# Nanobody variants against a helix-and-loop surface of ZapD

The site on ZapD, an FtsZ-interacting cell division protein from Pseudomonadaceae, posed a mixed chemical problem. Its helices, strands and loops placed aliphatic and aromatic side chains beside amides, hydroxyls and exposed backbone. A binder had to cover the greasy surface while supplying hydrogen-bond partners to polar groups that lost their water.

Target sequence: MSDWVDALYRCCDGVLSGDQALIGQLRDAGFDCREGCWSFRLPALHAWLIDQTATRNEPDYPSFLQRLYASDLNARLARQGAQIVIADNRGKVSESLYRLQRQP

Starting nanobody: EVQLVESGGGVVQPGGSLRLSCAASGFTLSDYIMYWYRQAAGIERELIASIFPDGVTYYVKSVKGRFTISRDNSENTMYLQMNSLRAEDTGLYYCAKSLVPHGPIGRRITLNKLYWGQGTLVTVSS

The two are predicted to dock like this:
Amino acid sequence: MSDWVDALYRCCDGVLSGDQALIGQLRDAGFDCREGCWSFRLPALHAWLIDQTATRNEPDYPSFLQRLYASDLNARLARQGAQIVIADNRGKVSESLYRLQRQP
Amino acid sequence: EVQLVESGGGVVQPGGSLRLSCAASGFTLSDYIMYWYRQAAGIERELIASIFPDGVTYYVKSVKGRFTISRDNSENTMYLQMNSLRAEDTGLYYCAKSLVPHGPIGRRITLNKLYWGQGTLVTVSS
Repeated sequence: MSDWVDALYRCCDGVLSGDQALIGQLRDAGFDCREGCWSFRLPALHAWLIDQTATRNEPDYPSFLQRLYASDLNARLARQGAQIVIADNRGKVSESLYRLQRQP
Repeated sequence: EVQLVESGGGVVQPGGSLRLSCAASGFTLSDYIMYWYRQAAGIERELIASIFPDGVTYYVKSVKGRFTISRDNSENTMYLQMNSLRAEDTGLYYCAKSLVPHGPIGRRITLNKLYWGQGTLVTVSS
């Protein structure tokens, strides 16, 4: 499995646990983010992860999409009572808004 | 009812080309993530290409540059253009549909969570 899926999980975990430095970084990057809640569109998420990993232009966006959908990310989040949902479905994966949140 | 019908398989020489079709009925193909898988004798099915509702296409390394996935939404049909075929491309080719529309990410795709066609056989032999 790619190391960036694990990095994304750690970012999600940090948001859920109230890591203020991380939340501030995500807000500075333009995301709507607060303790326990992080909203994003997939192209912006991809661009941000590329910047964080120092891996120039990898993965490309199609590979990012395939790996993200095939990954166990949301299953891992569910084990700690969290989930990523579609908050605003625009009919296209790249235009829809996704949100990390705690399960009701 | 949901149906996926593959066609276009056959016998071809190394270096040749084939175009596979996957005709879909019972759902709108462009609303779902659609896949091509293949299975050689004695091994598990392997993903070879995907097309997302956005039209974004993904290929595994072994076929990238030789195969092209596409779709014609007016005919509700997906295609796989296979060029520069090699003996190791021999196998049964399946189209597959995700069970839900482009829904939640990271829910781990397993083979029993896809809807499958019956397959079309491709044989590359000299």

All structures and binding outcomes here were computed, not measured. Numbering is sequential along each chain and follows no antibody scheme. Each variant was built on and compared with the best design so far, called the reference.

In the starting model, the binder's CDR2 lay against the target helix around Gln66 and the loop around Val93. CDR3 reached that loop too, and followed the target from Leu68 to Ala75.

## H102Y and G106V

The variant carrying H102Y and G106V ranked far lower than the start and yielded no reliable complex. Binder His102 had hydrogen-bonded to target Asn89 and rested against Gly91 and Val93, while binder Gly106 had made backbone hydrogen bonds with target Leu68, Asn74 and Ala75. A larger ring or a branched replacement for glycine could each have disturbed this fit.

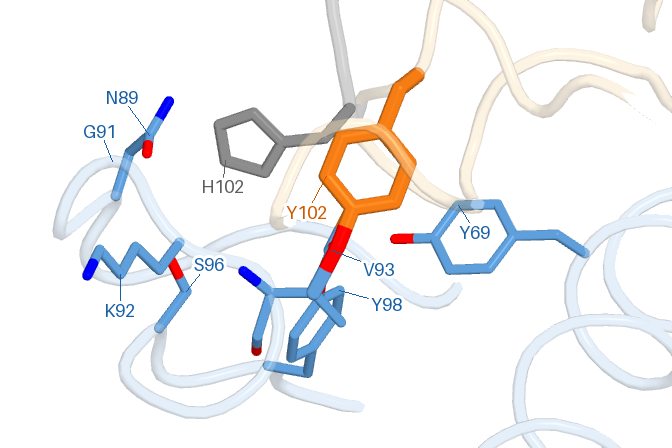
H102Y is shown near target Asn89, Gly91 and Val93, with the old side chain gray, the new one orange and target residues blue. The close-ups each come from a single predicted structure, whose polar contacts are dashed; the description keeps to bonds found in a majority of the models.

## F52S and D54G

Together, F52S and D54G were predicted to be strongly deleterious. Binder Phe52 had covered target Leu65, Gln66, Tyr69 and Val93, and binder Asp54 had hydrogen-bonded to the target loop at Val93 and Ser94. The variant could not be placed with confidence, plausibly because it had given up both an aromatic surface and a polar anchor.

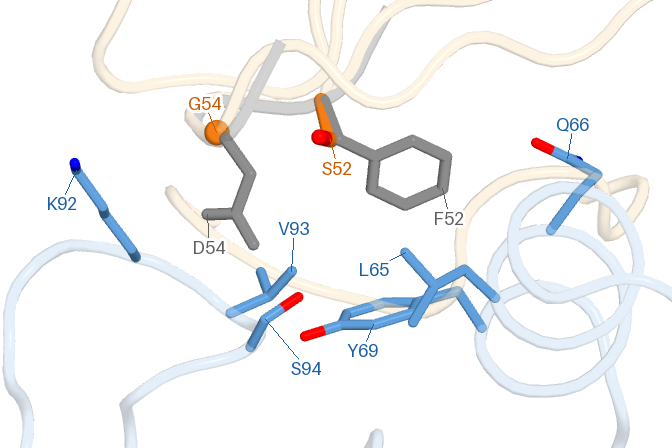
F52S and D54G are overlaid on the reference pose beside target Leu65, Tyr69, Val93 and Ser94.

## R107Q

R107Q outperformed the start in silico by a wide margin and became the reference. Binder Arg107 had leaned on target Asn74, whereas Gln107 formed a backbone-to-backbone hydrogen bond with target Ser71. Binder Tyr58 also gained contact with target Pro62. Since the new bond used the main chain, the shorter, neutral side chain may have helped indirectly, by letting the loop settle.

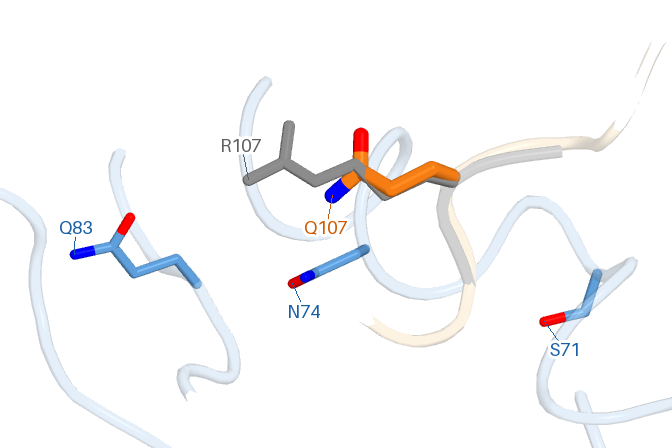
R107Q is shown with target Ser71, Asn74 and Gln83.

## V56Y, Y58R and R108Q

The predicted effect of V56Y, Y58R and R108Q was strongly negative, and no dependable pose emerged. Binder Val56 and Tyr58 had shared the target helix between Tyr61 and Gln66, while binder Arg108 had formed a salt bridge with target Asp72. Added bulk, a lost ring and a relocated charge came together, so their effects could not be separated.

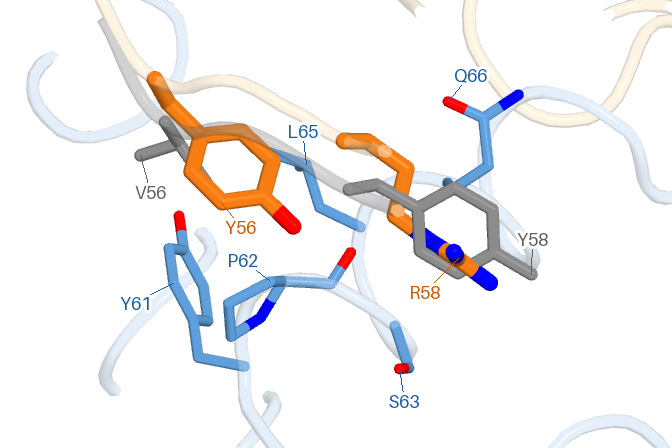
V56Y and Y58R appear beside target Tyr61, Pro62, Ser63, Leu65 and Gln66.

## D54I, H102V and P104Y

Combining D54I, H102V and P104Y gave a variant that ranked far lower. In the reference, binder Asp54 had hydrogen-bonded to target Val93 and Ser94, and binder His102 to target Asn89 and Ser96. Binder Pro104 had only grazed target Tyr69 and Asn74. The new geometry was uncertain, but isoleucine and valine side chains cannot make hydrogen bonds, which may have contributed.

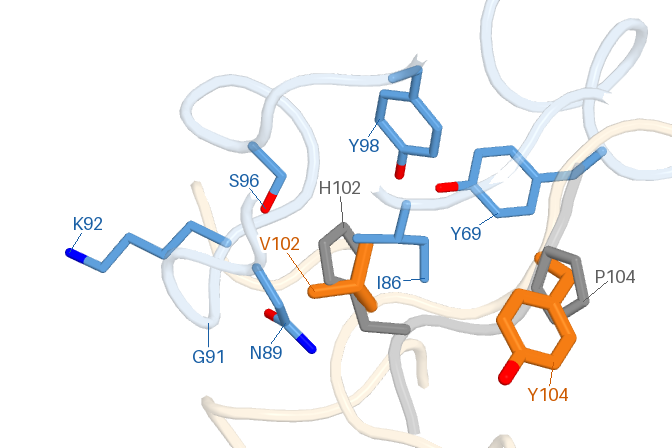
H102V and P104Y are shown near target Tyr69, Asn89 and Ser96.

## K113S

K113S was predicted to be neutral and was not retained. Neither lysine nor serine at this binder position touched the target consistently. The hydrogen bond from binder His102 to target Ser96 disappeared without evident cost.

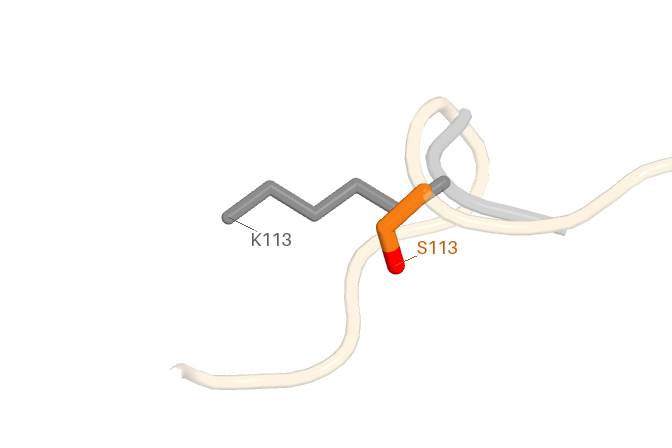
K113S is shown with no target residue near enough to draw.

## V56L

With V56L, the modelled interaction got weaker. Binder Val56 had nestled against target Tyr61, Pro62 and Leu65, but Leu56 kept only Tyr61, and binder Tyr58 lost its contact with target Pro62. Both side chains are hydrophobic, so valine's compact, beta-branched shape probably suited this part of the helix better.

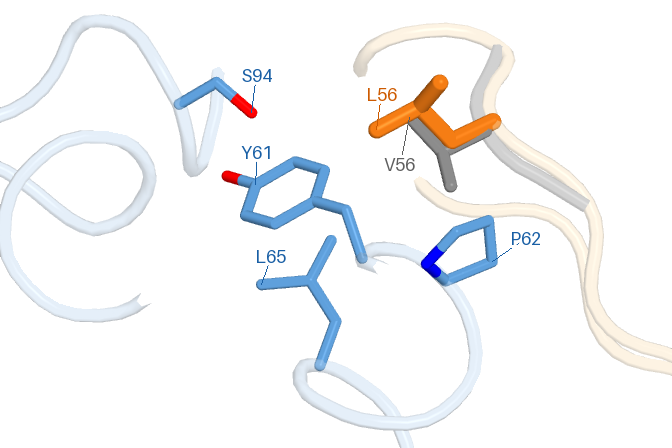
V56L appears with target Tyr61, Pro62 and Leu65.

## D54R

D54R alone underperformed severely in silico, leaving no credible bound arrangement. Binder Asp54 had lain against target Lys92 and hydrogen-bonded to the backbone of Val93 and Ser94 and to the Ser94 hydroxyl. A short carboxylate is well suited to accepting such bonds. Arginine, a long, positively charged donor, probably could not replace it, especially beside a lysine.

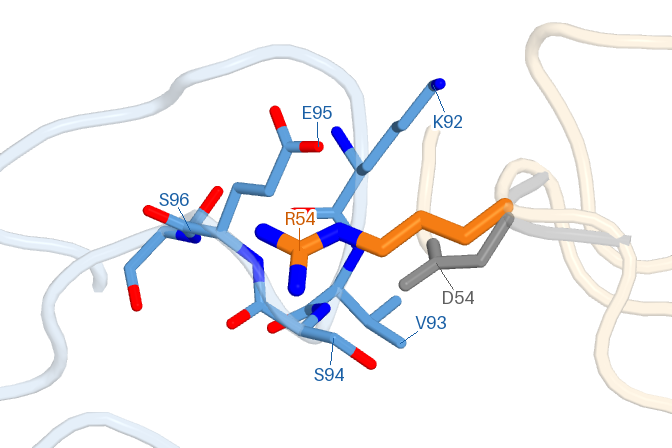
D54R is overlaid on the reference pose near target Lys92, Val93 and Ser94.

## D54N, H102Q and I109R

D54N, H102Q and I109R had a large negative predicted effect, and the variant's placement was unresolved. The amides kept some hydrogen-bonding ability where binder Asp54 and His102 had met the target loop, but lacked the charge and the ring, respectively. Arginine brought charge where binder Ile109 had touched target Ala70. Any of these changes could have been responsible.

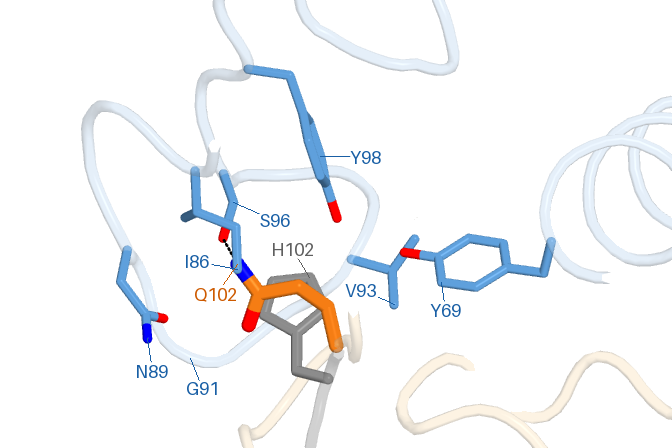
H102Q is shown among target Asn89, Val93 and Ser96.

## L29I, G103P and N112D

The variant with L29I, G103P and N112D ranked higher, and all three mutations joined R107Q in the reference. Binder Gly103 had only brushed target Tyr69 and Ile86 in the preceding reference. Pro103 packed against target Tyr69 and restored a backbone hydrogen bond to it seen in the start. Proline may have added surface and stiffened the loop. Binder positions 29 and 112 made no stable target contact before or after, although indirect contributions remained possible.

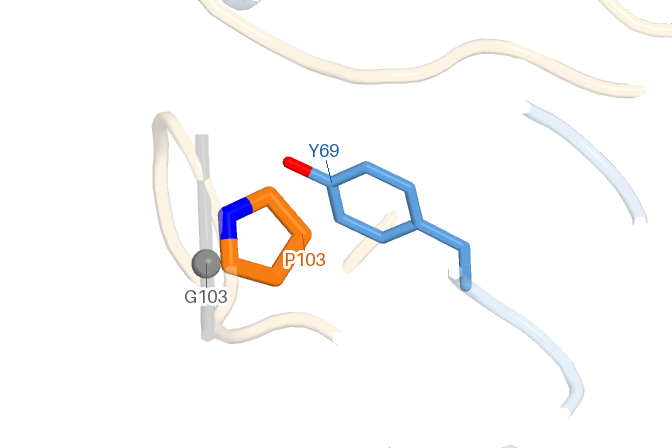
G103P is shown beside target Tyr69.

## I33Y

I33Y was predicted to be highly deleterious. Binder Ile33 had rested on target Tyr69, and Tyr33 kept that contact, added a hydrogen bond to it and reached target Val93. These contacts did not explain the drop, though the larger ring might have crowded its neighbours.

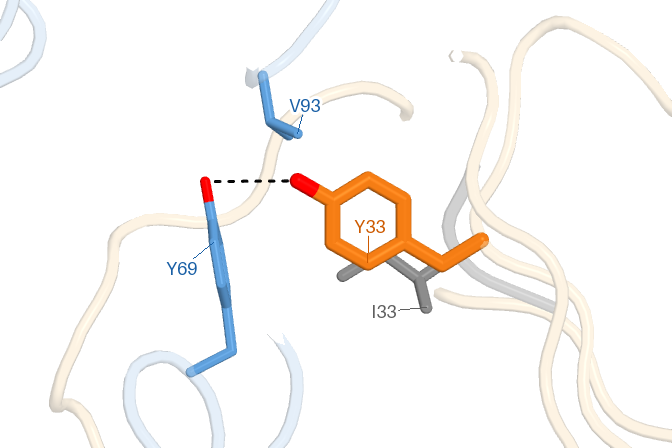
I33Y appears with target Tyr69 and Val93.

## D54P, Y58F and R108K

D54P, Y58F and R108K together ranked far lower and produced no trustworthy pose. The changes were conservative at binder Tyr58, on target Pro62, Ser63 and Gln66, and at binder Arg108, paired with target Asp72. Proline, however, removed the carboxylate that had engaged target Val93 and Ser94 and constrained the backbone, making it the likeliest cause, though an unproven one.

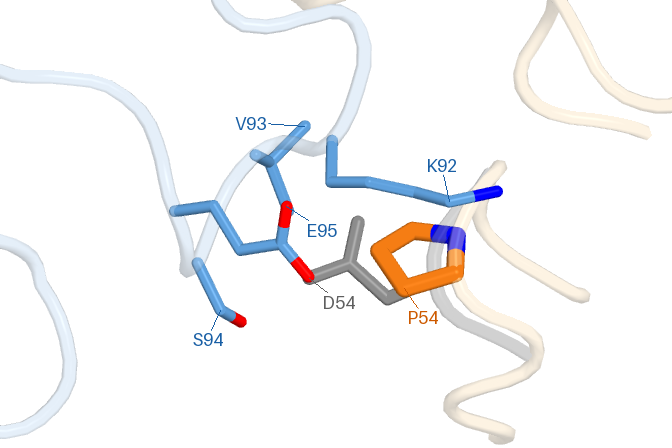
D54P is overlaid on the reference pose beside target Lys92, Val93 and Ser94.

## R108M and K113S

With R108M and K113S, the modelled interaction got stronger, and both were carried forward. Binder Met108 kept arginine's backbone hydrogen bond with target Ser71 and its packing against Asp72, but lost the salt bridge. Binder Val56 also lost contact with target Tyr61, and binder position 113 still had no lasting partner. The earlier neutrality of K113S pointed to methionine as the likelier contributor. An exposed salt bridge is often worth little, but no new contact accounted for the gain.

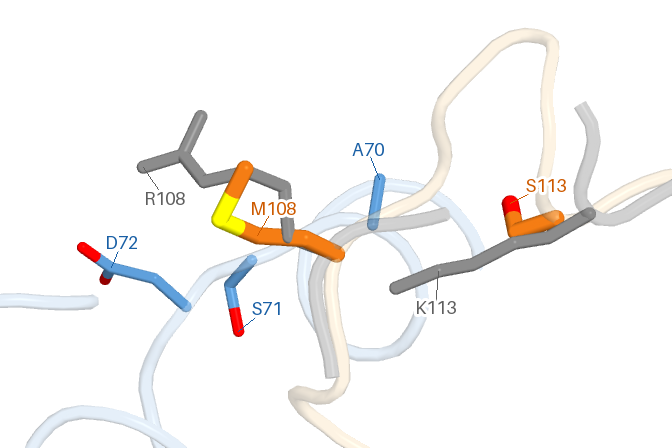
R108M and K113S are shown with target Ala70, Ser71 and Asp72.

## I33L and I105L

I33L with I105L left the ranking essentially unchanged, so the reference stayed. Binder Leu33 still touched target Tyr69. Binder Leu105 preserved the packing against target Leu68, Tyr69 and Ile84 and the backbone bond to Asn74, and also reached Tyr98. Binder Gly106 gained a backbone bond with target Tyr69. Both mutated positions appeared to tolerate an aliphatic group of the same size.

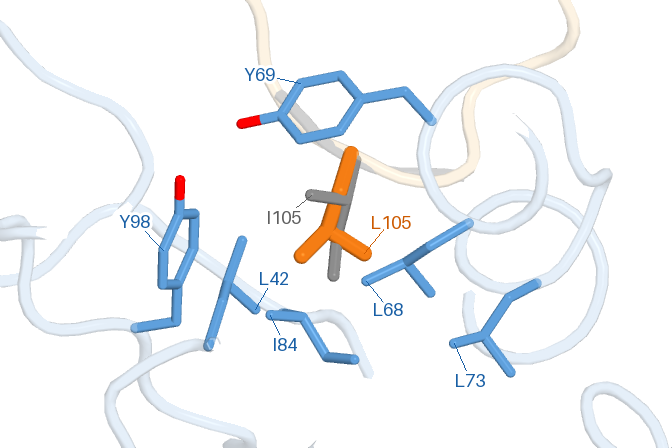
I105L appears among target Leu68, Tyr69, Ile84 and Tyr98.

## Y35P, S50G and Y58R

The variant combining Y35P, S50G and Y58R underperformed heavily in silico, with no well-defined complex. All three original binder residues had met target Gln66: Tyr35 marginally, Ser50 by a hydrogen bond and Tyr58 by packing. The mutations may have dismantled this cluster, and proline could also have disturbed the nanobody fold.

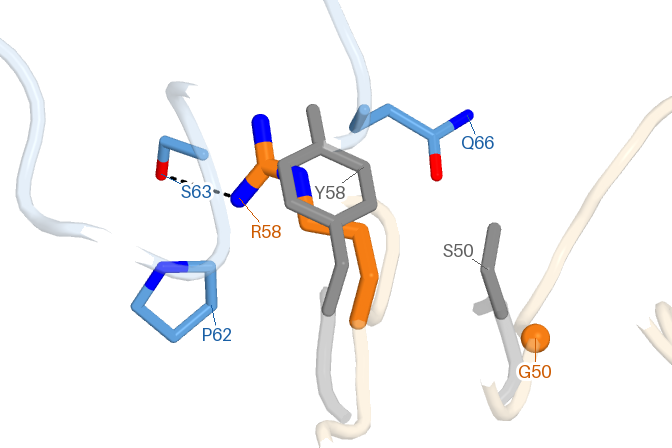
Y58R and S50G are shown near target Pro62, Ser63 and Gln66.

## I105Y and G106S

I105Y and G106S were jointly predicted to be very deleterious, and the variant found no convincing position on the target. Binder Ile105 had sat in a hydrophobic patch formed by target Leu68, Tyr69 and Ile84, while the backbone of binder Gly106 had paired with target Leu68, Asn74 and Ala75. Tyrosine may have been too large for a patch that accepted isoleucine and leucine, and even serine's small side chain could have hindered the close backbone approach. Neither mutation was tested alone.

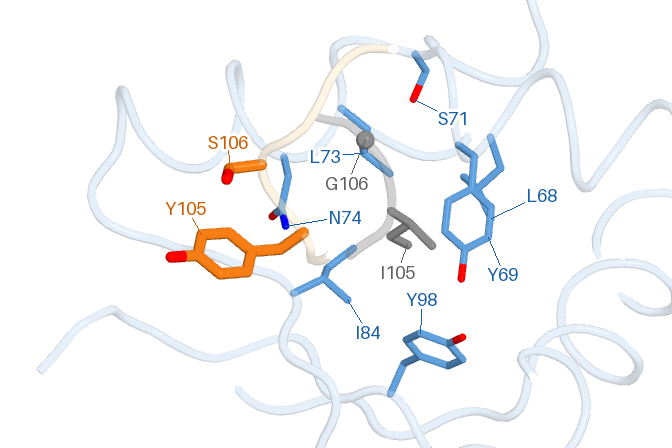
I105Y and G106S are overlaid on the reference pose near target Leu68, Tyr69, Asn74 and Ile84.

## H102E

The predicted effect of H102E was negative. Binder His102 had contacted target Ile86, Asn89, Gly91, Val93 and Tyr98 and hydrogen-bonded to Ser96. Glu102 hydrogen-bonded to target Asn89 and Ser96 but packed only against Val93. Binder Pro103 lost its bond to target Tyr69, while binder Val56 regained target Tyr61. Polar bonds apparently could not make up for the ring's broader fit.

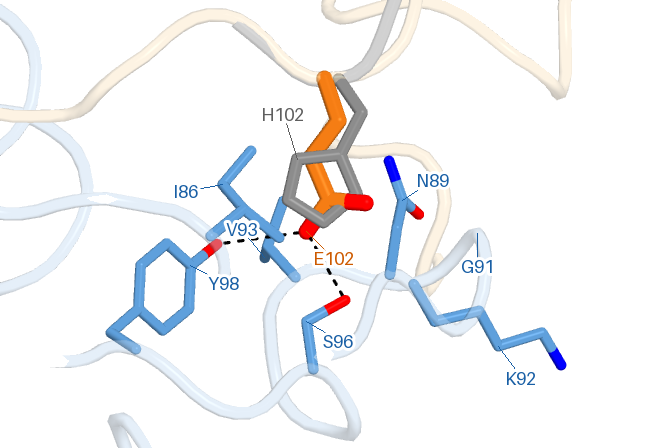
H102E is shown among target Ile86, Asn89, Val93, Ser96 and Tyr98.

## Y58S and G106N

Pairing Y58S with G106N ranked far lower, and the binding geometry could not be assigned reliably. Serine removed the binder ring that had covered target Pro62, Ser63 and Gln66. Asparagine added a side chain where binder Gly106 had closely approached the target backbone at Leu68, Asn74 and Ala75. Lost packing, crowding or both could have caused the decline.

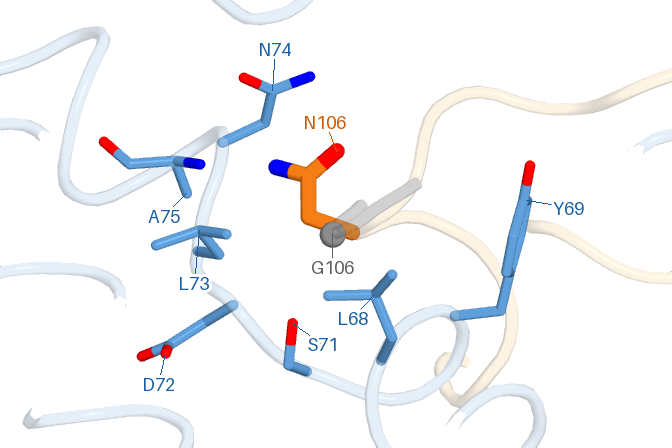
G106N appears with target Leu68, Asn74 and Ala75.

## The best design and what the target favors

The best design carried L29I, G103P, R107Q, R108M, N112D and K113S. It ranked far higher than the start, and its interface was predicted with confidence.

Final sequence: EVQLVESGGGVVQPGGSLRLSCAASGFTISDYIMYWYRQAAGIERELIASIFPDGVTYYVKSVKGRFTISRDNSENTMYLQMNSLRAEDTGLYYCAKSLVPHPPIGQMITLDSLYWGQGTLVTVSS

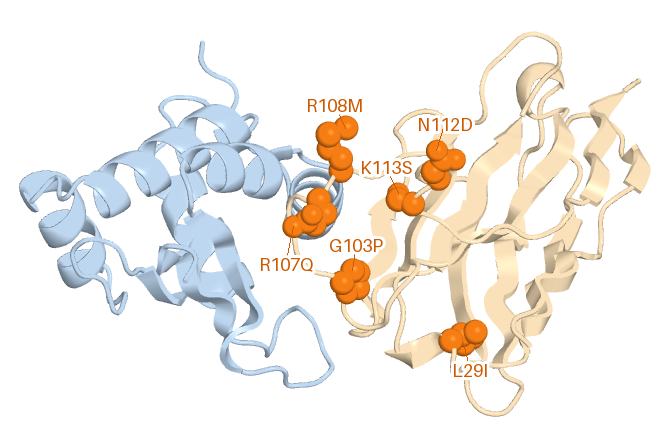
The final complex is shown with the target pale blue, the binder pale orange and side chains that differ from the start as orange spheres.

In the binder's CDR2, the predictions favor aspartate at 54 to accept hydrogen bonds from target Val93 and Ser94, and a compact valine at 56 against the helix. They also favor keeping the aromatic Phe52 and Tyr58, along with Ser50 as a partner for target Gln66, although these were changed only in combinations.

In CDR3, they favor histidine at 102 for both packing and hydrogen bonding, isoleucine or leucine at 105, and a backbone that can pair with the target's between Leu68 and Ala75. Glutamine at 107 has the most direct support, while proline at 103, glycine at 106 and methionine at 108 rest on combined mutations. In CDR1, position 33 suits a medium-sized aliphatic side chain against target Tyr69.

The predictions argue against arginine at binder position 54, tyrosine at 33, leucine at 56 and glutamate at 102, and more tentatively against any side chain at 106. Overall, they favor close shape matching and satisfied backbone groups over added bulk.